Student: The target is the C-terminal domain of the bacterial flagellar motor switch protein FliG: MMFTFDDIARLTDREIQLILREVDTKDLATALKGAQPEMQDRIFSNVSERVSTMIKEEMEFSGPVRLSDVEEVQLRIVQTVRQLEEAGQITVVRGETQDVFV

The starting nanobody, numbered sequentially along its chain, is: QVQLQESGGGLVQAGGSLRLSCAASGSISSIFEIGWYRQAPGKEREQVAGIVRNFGTYYADSVKGRFTISRDNDTVYLQMNSLKPEDTAVYYCAAWRDPGTRSPSEVDYWGQGTQVTVSS

Structure prediction before any mutation:
């Protein structure tokens, strides 16, 4: 089963925060324009009000974006997730069960 | 470990200017946000300005247009113009690693503080 940008919502708060350290405002704002509401809620619940405001202002400032640009950015962020997984910093569950690697 | 050292505080008349400095050392690549809090007598610490990794700068509404935060390598500056008596406070450099920090109790690193006094 392929891991998508919206699947980030299933990670722990700590894992989401590790991802957020590596993503800039412009990329995150672009990616969120194409994200499910659940995914948006998970991101905004893992940032301070200051950072949330910065992201929302960037989303408004940048205006309409192409769907292909959103998808390209989302794939780039997913690659960041894979890099963190390879480094052992996050655990991505693939399949029907949600276990934590030990 | 990150160490923070403030300088530049002092006494100034209303309408004047001061520039605060915060020298950071240690594991500074781990910092997500670095900036300034202040605490006036009888009040809680409040965030004044910050530089957020990959996201930009933040200013409290009470200081927008008057204060400017900047960074040069390991030193963060707060340029404070058009100072008012209500800006009188101890100013603290603060840093943290996590995007979700929501209160002063969650700050990872504090400086010692520098007094700013603005006389009328």
């Amino acid at each position: 089963m392929m891991f998508t940008f919206d699947d980030i919502a299933r990670l722990t708060d700590r894992e989401i925060q590790l991802i957020l350290r590596e993503v800039d405002t412009k990329d995150l704002a672009t990616a969120l324009k194409g994200a499910q509401p659940e995914m948006q809620d998970r991101i905004f619940s893992n940032v301070s009000e200051r950072v949330s405001t910065m992201i929302k202002e960037e989303m408004e400032f940048s205006g309409p974006v192409r769907l292909s640009d959103v998808e390209e950015v989302q794939l780039r962020i997913v690659q960041t997730v894979r890099q963190l997984e390879e480094a052992g910093q996050i655990t991505v569950v693939r399949g029907e069960t949600q276990d934590v690697f030990v | 470990q990150v160490q923070l050292q403030e300088s530049g505080g002092g006494l100034v008349q209303a309408g004047g200017s001061l520039r605060l400095s915060c020298a950071a050392s240690g594991s500074i690549s781990s910092i997500f946000e670095i900036g300034w809090y202040r605490q006036a007598p009888g009040k809680e610490r409040e965030q004044v300005a910050g530089i957020v990794r990959n996201f930009g700068t933040y200013y409290a509404d009470s200081v927008k247009g008057r204060f400017t935060i900047s960074r040069d390598n390991d030193t963060v500056y707060l340029q404070m113009n058009s100072l008012k008596p209500e800006d009188t406070a101890v100013y603290y450099c603060a840093a943290w690693r996590d995007p979700g920090t929501r209160s002063p109790s969650e700050v990872d690193y504090w400086g010692q503080g520098t007094q700013v006094t603005v006389s009328s």

Tutor: Every structure and effect here comes from a computed prediction of the interface, not from measurement.

Student: The first round is V52F. The binder's Val52, in CDR2, rests against the target's Met54. What happens?

Tutor: It is predicted to bind more weakly, and the model cannot place it reliably. The ring may be too bulky.

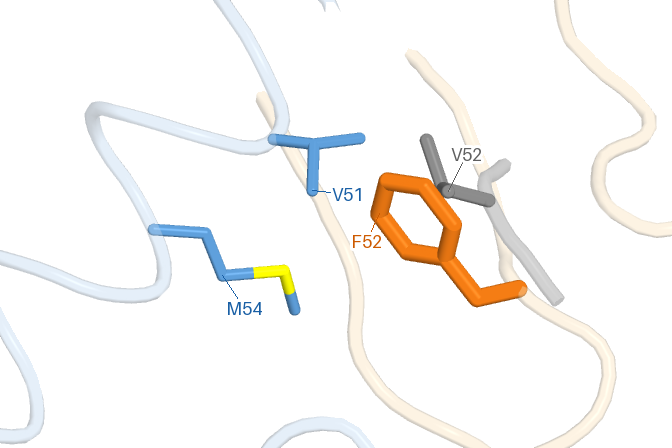
V52F beside target Val51 and Met54, with the old side chain gray, the new one orange and target residues blue. Throughout, dashed lines are the polar contacts of just the one model drawn; only those that persist from model to model count as bonds in the text.

Student: In CDR3, D98N replaces an aspartate that forms a salt bridge with target Arg14.

Tutor: Predicted binding is about unchanged, so the parent stays. Asn98 only grazes target Gln17 and Arg21, which suggests the bridge contributes little.

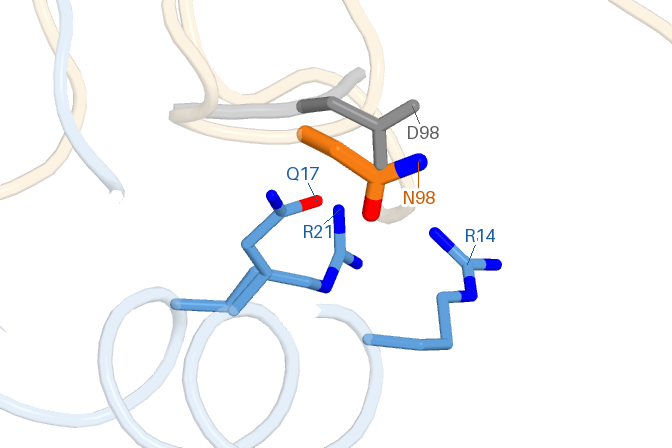
D98N with target Arg14, Gln17 and Arg21.

Student: And P99E? That proline lies against target Gln17, Leu20 and Arg21, and its backbone hydrogen-bonds to Ser48's.

Tutor: The mutation is expected to hurt, and leaves the pose uncertain. Glutamate probably sacrifices both the ring's nonpolar contact and its hold on the loop's shape.

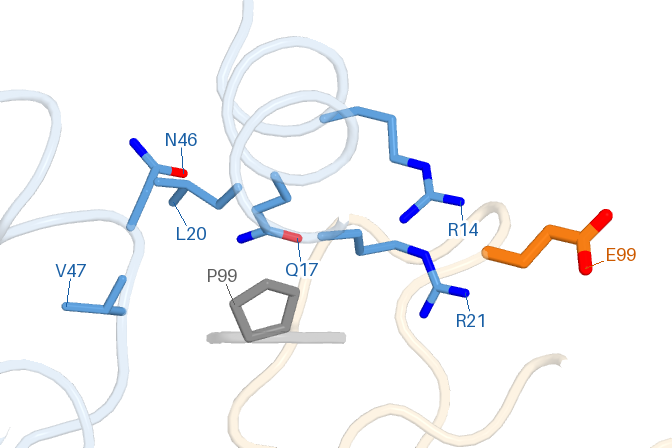
P99E laid onto the parent's pose, near target Gln17, Leu20 and Arg21.

Student: What about V52A, shrinking the valine next to target Met54?

Tutor: That is a poorer predicted binder, with no dependable pose. Alanine may leave a gap where phenylalanine crowds.

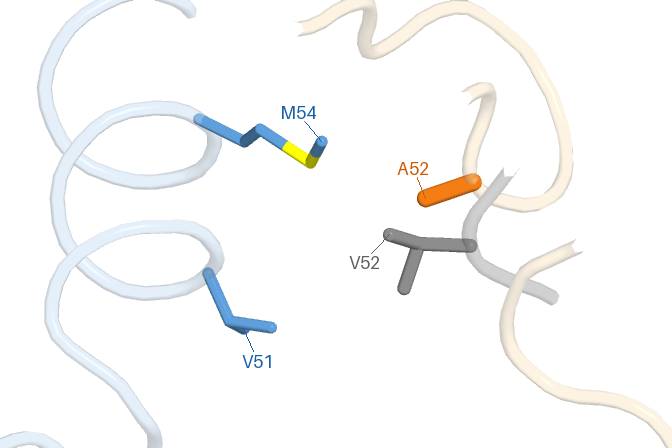
V52A with target Val51 and Met54.

Student: V52K puts a charge at that same Met54 contact.

Tutor: By the model, it is far less likely to bind, and no clear pose emerges. A long, charged chain presumably suits this nonpolar spot badly. Valine stays.

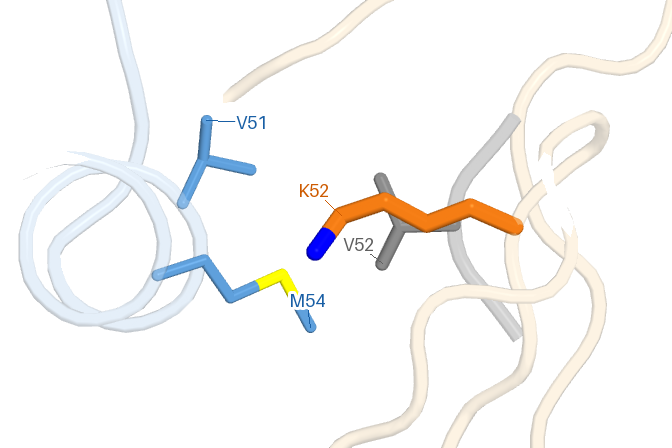
V52K laid onto the parent's pose, beside target Val51 and Met54.

Student: In CDR1, Phe32 touches target Arg21 and Val51. What does F32V do?

Tutor: Predicted binding is reduced, and the placement becomes unreliable. Valine is probably too short to span those residues.

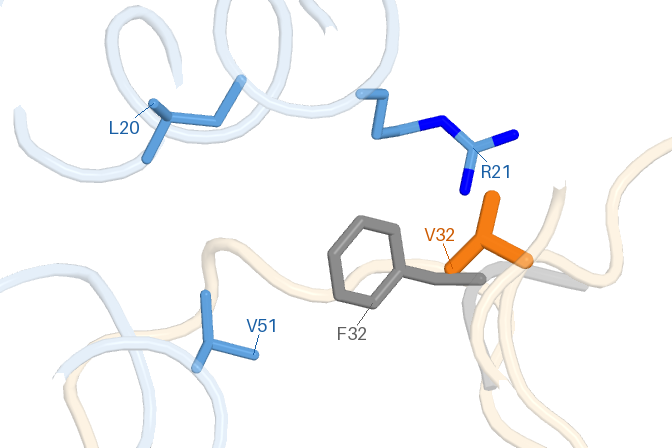
F32V laid onto the parent's pose, near target Leu20, Arg21 and Val51.

Student: And F32W, with a larger ring against Arg21 and Val51?

Tutor: It is predicted to bind more tightly and becomes the parent. Trp32 keeps both contacts and reaches target Leu20, so it likely fills the space better. The binder's Val52, Arg53 and Phe55 also gain contacts, though its framework Gln47 loses a hydrogen bond to target Arg50.

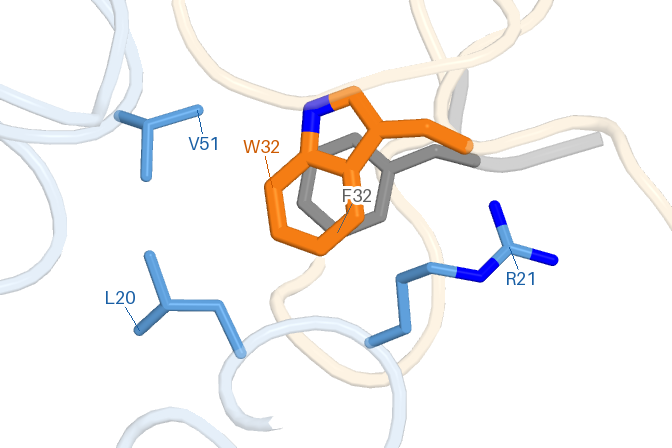
F32W with target Leu20, Arg21 and Val51.

Student: This round pairs F55Y with T57P in CDR2. Phe55 nestles among target Val23, Asp24, Thr25, Leu28, Val51 and Ile55, its backbone bonding to Thr25. Thr57 just brushes Met54.

Tutor: Together they are expected to hurt. Tyr55 hydrogen-bonds to Val23's backbone but loses Leu28 and Val51, while Pro57 remains peripheral. The lost nonpolar contact may matter, but this round cannot separate the mutations.

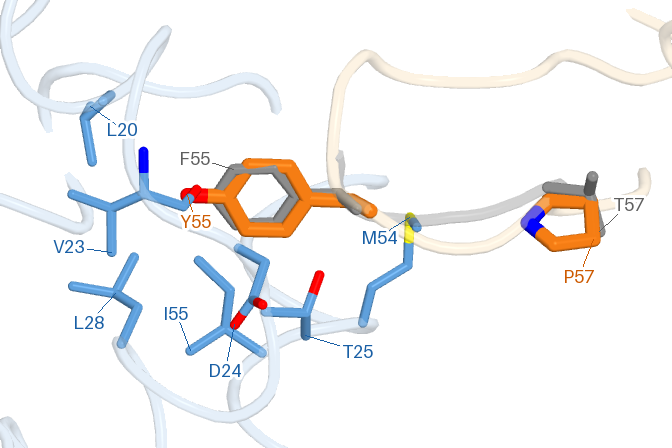
F55Y and T57P with target residues including Val23, Thr25, Leu28 and Met54.

Student: How about Y58H? The CDR2 tyrosine leans on target Arg50.

Tutor: Predicted binding is improved, and His58 is carried forward. It keeps that contact, adds a hydrogen bond to Arg50 and touches target Met54, although the binder's Glu33 loses its salt bridge to Arg50. The smaller ring may fit more closely.

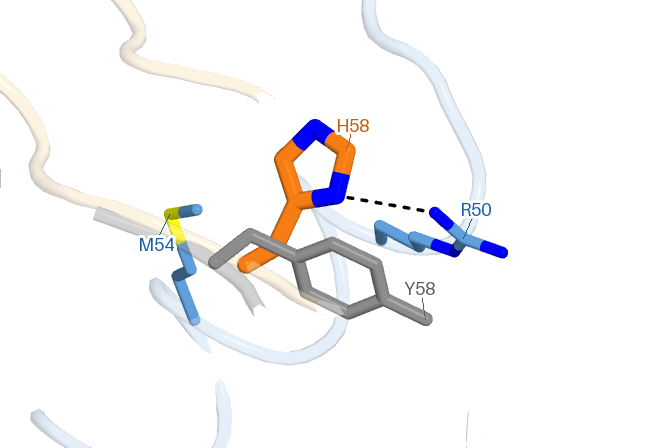
Y58H with target Arg50 and Met54.

Student: Next come N54F and Y59E, both in CDR2. Asn54 touches target Asp24 and hydrogen-bonds to the backbones of Arg21 and Thr25. Tyr59 hardly reaches Arg50.

Tutor: The pair is predicted to bind far more weakly, with no trustworthy pose. Losing asparagine's side-chain hydrogen bond is a plausible cause, but neither mutation is tested alone.

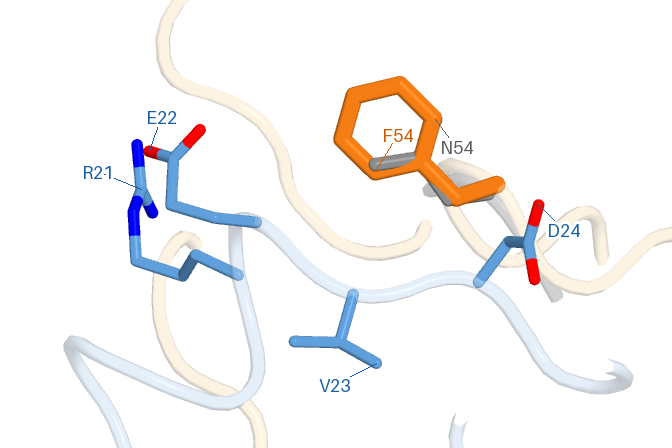
N54F with target Arg21, Glu22, Val23 and Asp24.

Student: What does F55E do to the ring's cluster around target Leu28, Val51 and Ile55?

Tutor: It gives a poorer predicted binder. Glu55 leaves the cluster and merely skims target Lys26, while the binder's Arg53 trades target Glu22 for Asp24. The largely nonpolar pocket probably rejects a charge.

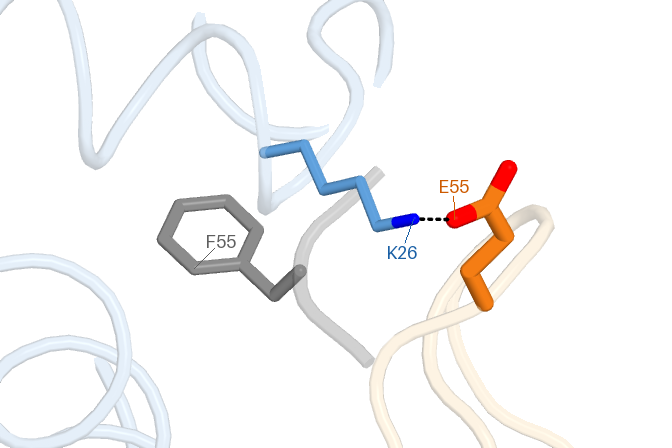
F55E near target Lys26, with the parent laid onto the new pose.

Student: And S30E in CDR1, where the serine's backbone hydrogen-bonds to target Arg21?

Tutor: Predicted binding hardly moves, and the parent is retained. Glu30 makes the same backbone bond, which needs no particular side chain.

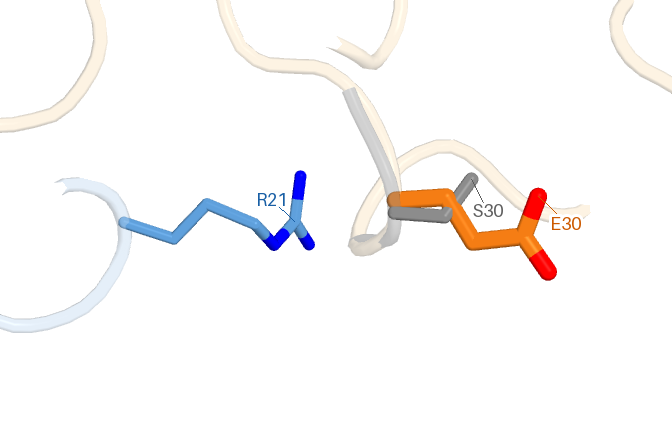
S30E with target Arg21.

Student: What about F55Y alone, in the pocket lined by target Leu28, Val51 and Ile55?

Tutor: The model makes it less likely to bind. Tyr55 gains a hydrogen bond to target Leu20's backbone but loses Val51. Accommodating the hydroxyl seems to cost more than the bond returns.

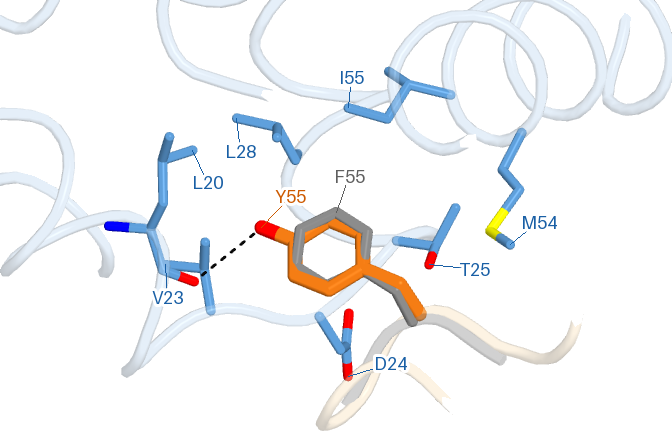
F55Y with target residues including Leu20, Thr25, Leu28 and Ile55.

Student: In CDR3, D98W comes with R102I. Asp98 has its bridge to target Arg14, and Arg102 has no lasting contact in this parent.

Tutor: This is a better predicted binder and the new parent. Trp98 spreads along a target helix over Arg14, Gln17, Leu18 and Arg21, Ile102 meets target Ser48, and the binder's Gly100 gains a backbone bond to Gln17. Broader surface contact may explain it, though the credit cannot be divided.

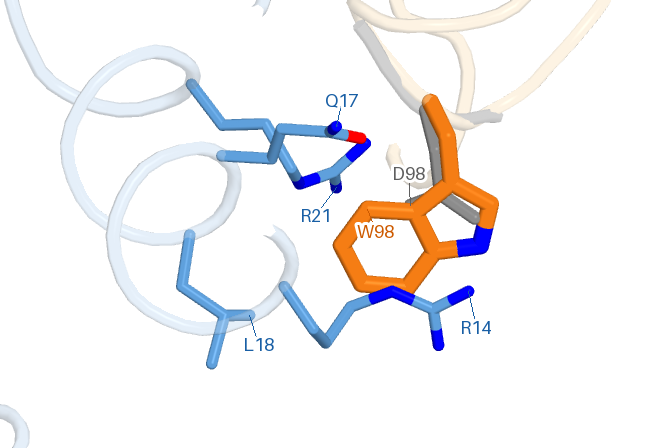
D98W with target Arg14, Gln17, Leu18 and Arg21.

Student: Then R97Y, also in CDR3? Arg97 hydrogen-bonds to target Arg21 through its backbone.

Tutor: It is expected to help, so it is kept. The bond persists and Trp98 loses touch with Arg21, so the contacts don't explain the gain. Perhaps the ring supports the loop.

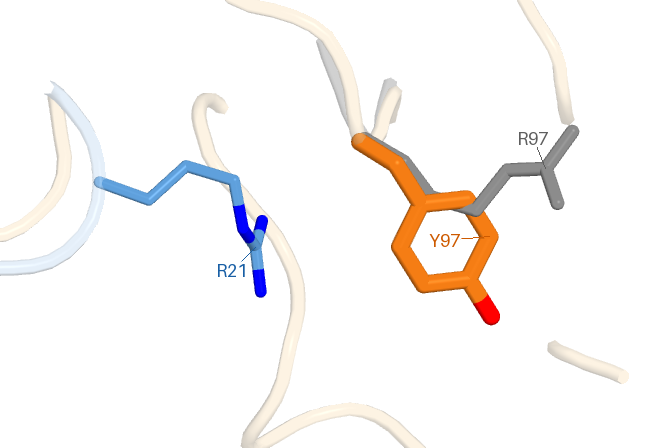
R97Y with target Arg21.

Student: Now I31Q with W98E. Ile31, in CDR1, only grazes target Arg21, while Trp98 covers Arg14, Gln17 and Leu18.

Tutor: Predicted binding is greatly reduced, with no settled pose. Removing tryptophan's broad face could be responsible, but so could disturbing CDR1.

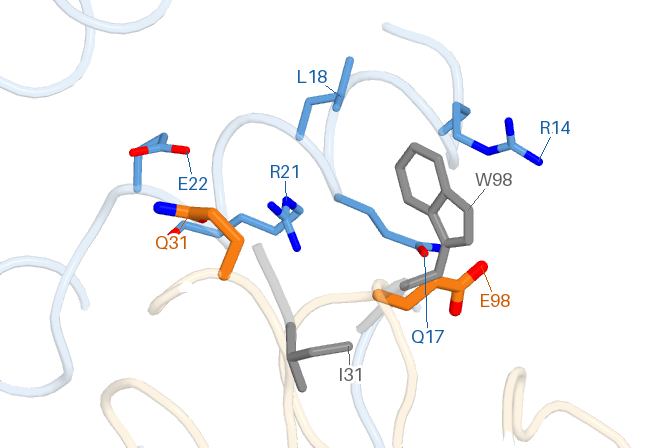
W98E and I31Q laid onto the parent's pose, near target Arg14, Gln17, Leu18, Arg21 and Glu22.

Student: What about H58N? In this parent, the histidine sits against target Arg50 and Met54.

Tutor: It is far less likely to bind, by the model, and its position is uncertain. Asparagine can hydrogen-bond too, so histidine's flat ring is probably what counts.

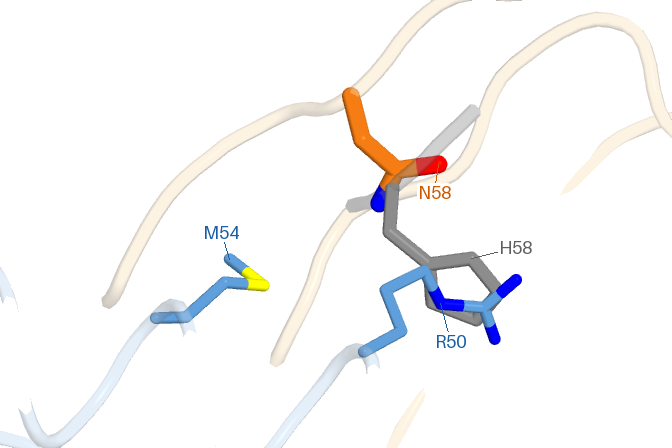
H58N with target Arg50 and Met54.

Student: And Y97S, at the backbone link to target Arg21?

Tutor: It is predicted to bind more weakly. The link survives and Trp98 regains Arg21, but Trp32 loses target Val51 and Gly100 loses its bond to Gln17. That fits an indirect, shaping role for tyrosine.

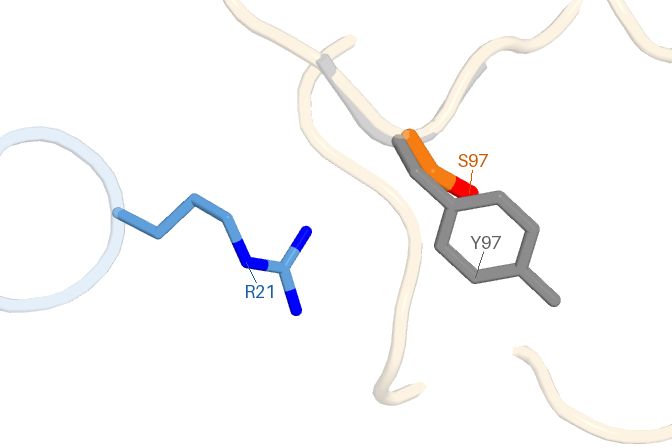
Y97S with target Arg21.

Student: R53E reverses a CDR2 charge. Arg53 forms a salt bridge with target Glu22, and it touches Arg21 and bonds to its backbone despite their like charges.

Tutor: That is a far poorer predicted binder, which the model cannot position with confidence. Glutamate likely repels Glu22, and it cannot donate a side-chain hydrogen bond to the backbone.

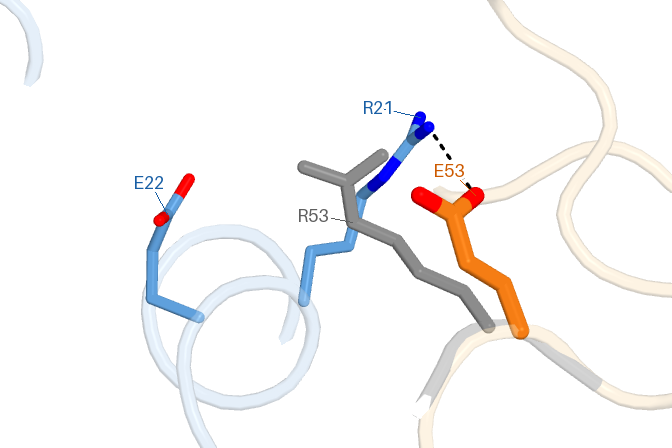
R53E with target Arg21 and Glu22.

Student: Which design comes out best overall?

Tutor: The one carrying F32W, Y58H, R97Y, D98W and R102I. It is predicted to bind far more tightly than the start, with a confidently modelled interface.

Its sequence is: QVQLQESGGGLVQAGGSLRLSCAASGSISSIWEIGWYRQAPGKEREQVAGIVRNFGTHYADSVKGRFTISRDNDTVYLQMNSLKPEDTAVYYCAAWYWPGTISPSEVDYWGQGTQVTVSS

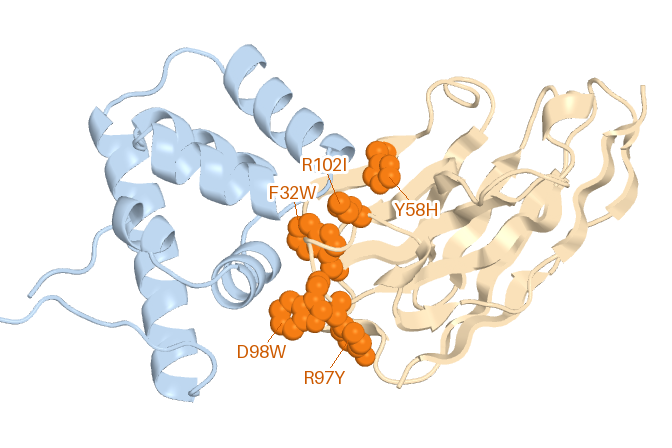
The final complex, with the target pale blue, the binder pale orange and side chains that differ from the start as orange spheres.

Student: So what does this target want from a binder?

Tutor: The predictions favor rings fitted against its helices: Trp32 on target Leu20, Arg21 and Val51, Phe55 in the pocket by Leu28 and Ile55, and His58 on Arg50 and Met54. Compact, nonpolar Val52 is preferred near Val51, and Arg53 beside Glu22.

In CDR3, they favor Pro99 against target Gln17, Leu20 and Arg21, with Tyr97 probably acting indirectly. Trp98 and Ile102 are supported only as a pair. Asn54 looks worth keeping for its hydrogen bonds, though it is never changed alone.

They argue against smaller side chains at binder positions 32 and 97, asparagine at 58, resizing or charging 52, and a hydroxyl or charge at 55. Although the site is rich in arginine, no variant with an added glutamate improves predicted binding, so close fit appears to matter more than opposite charge.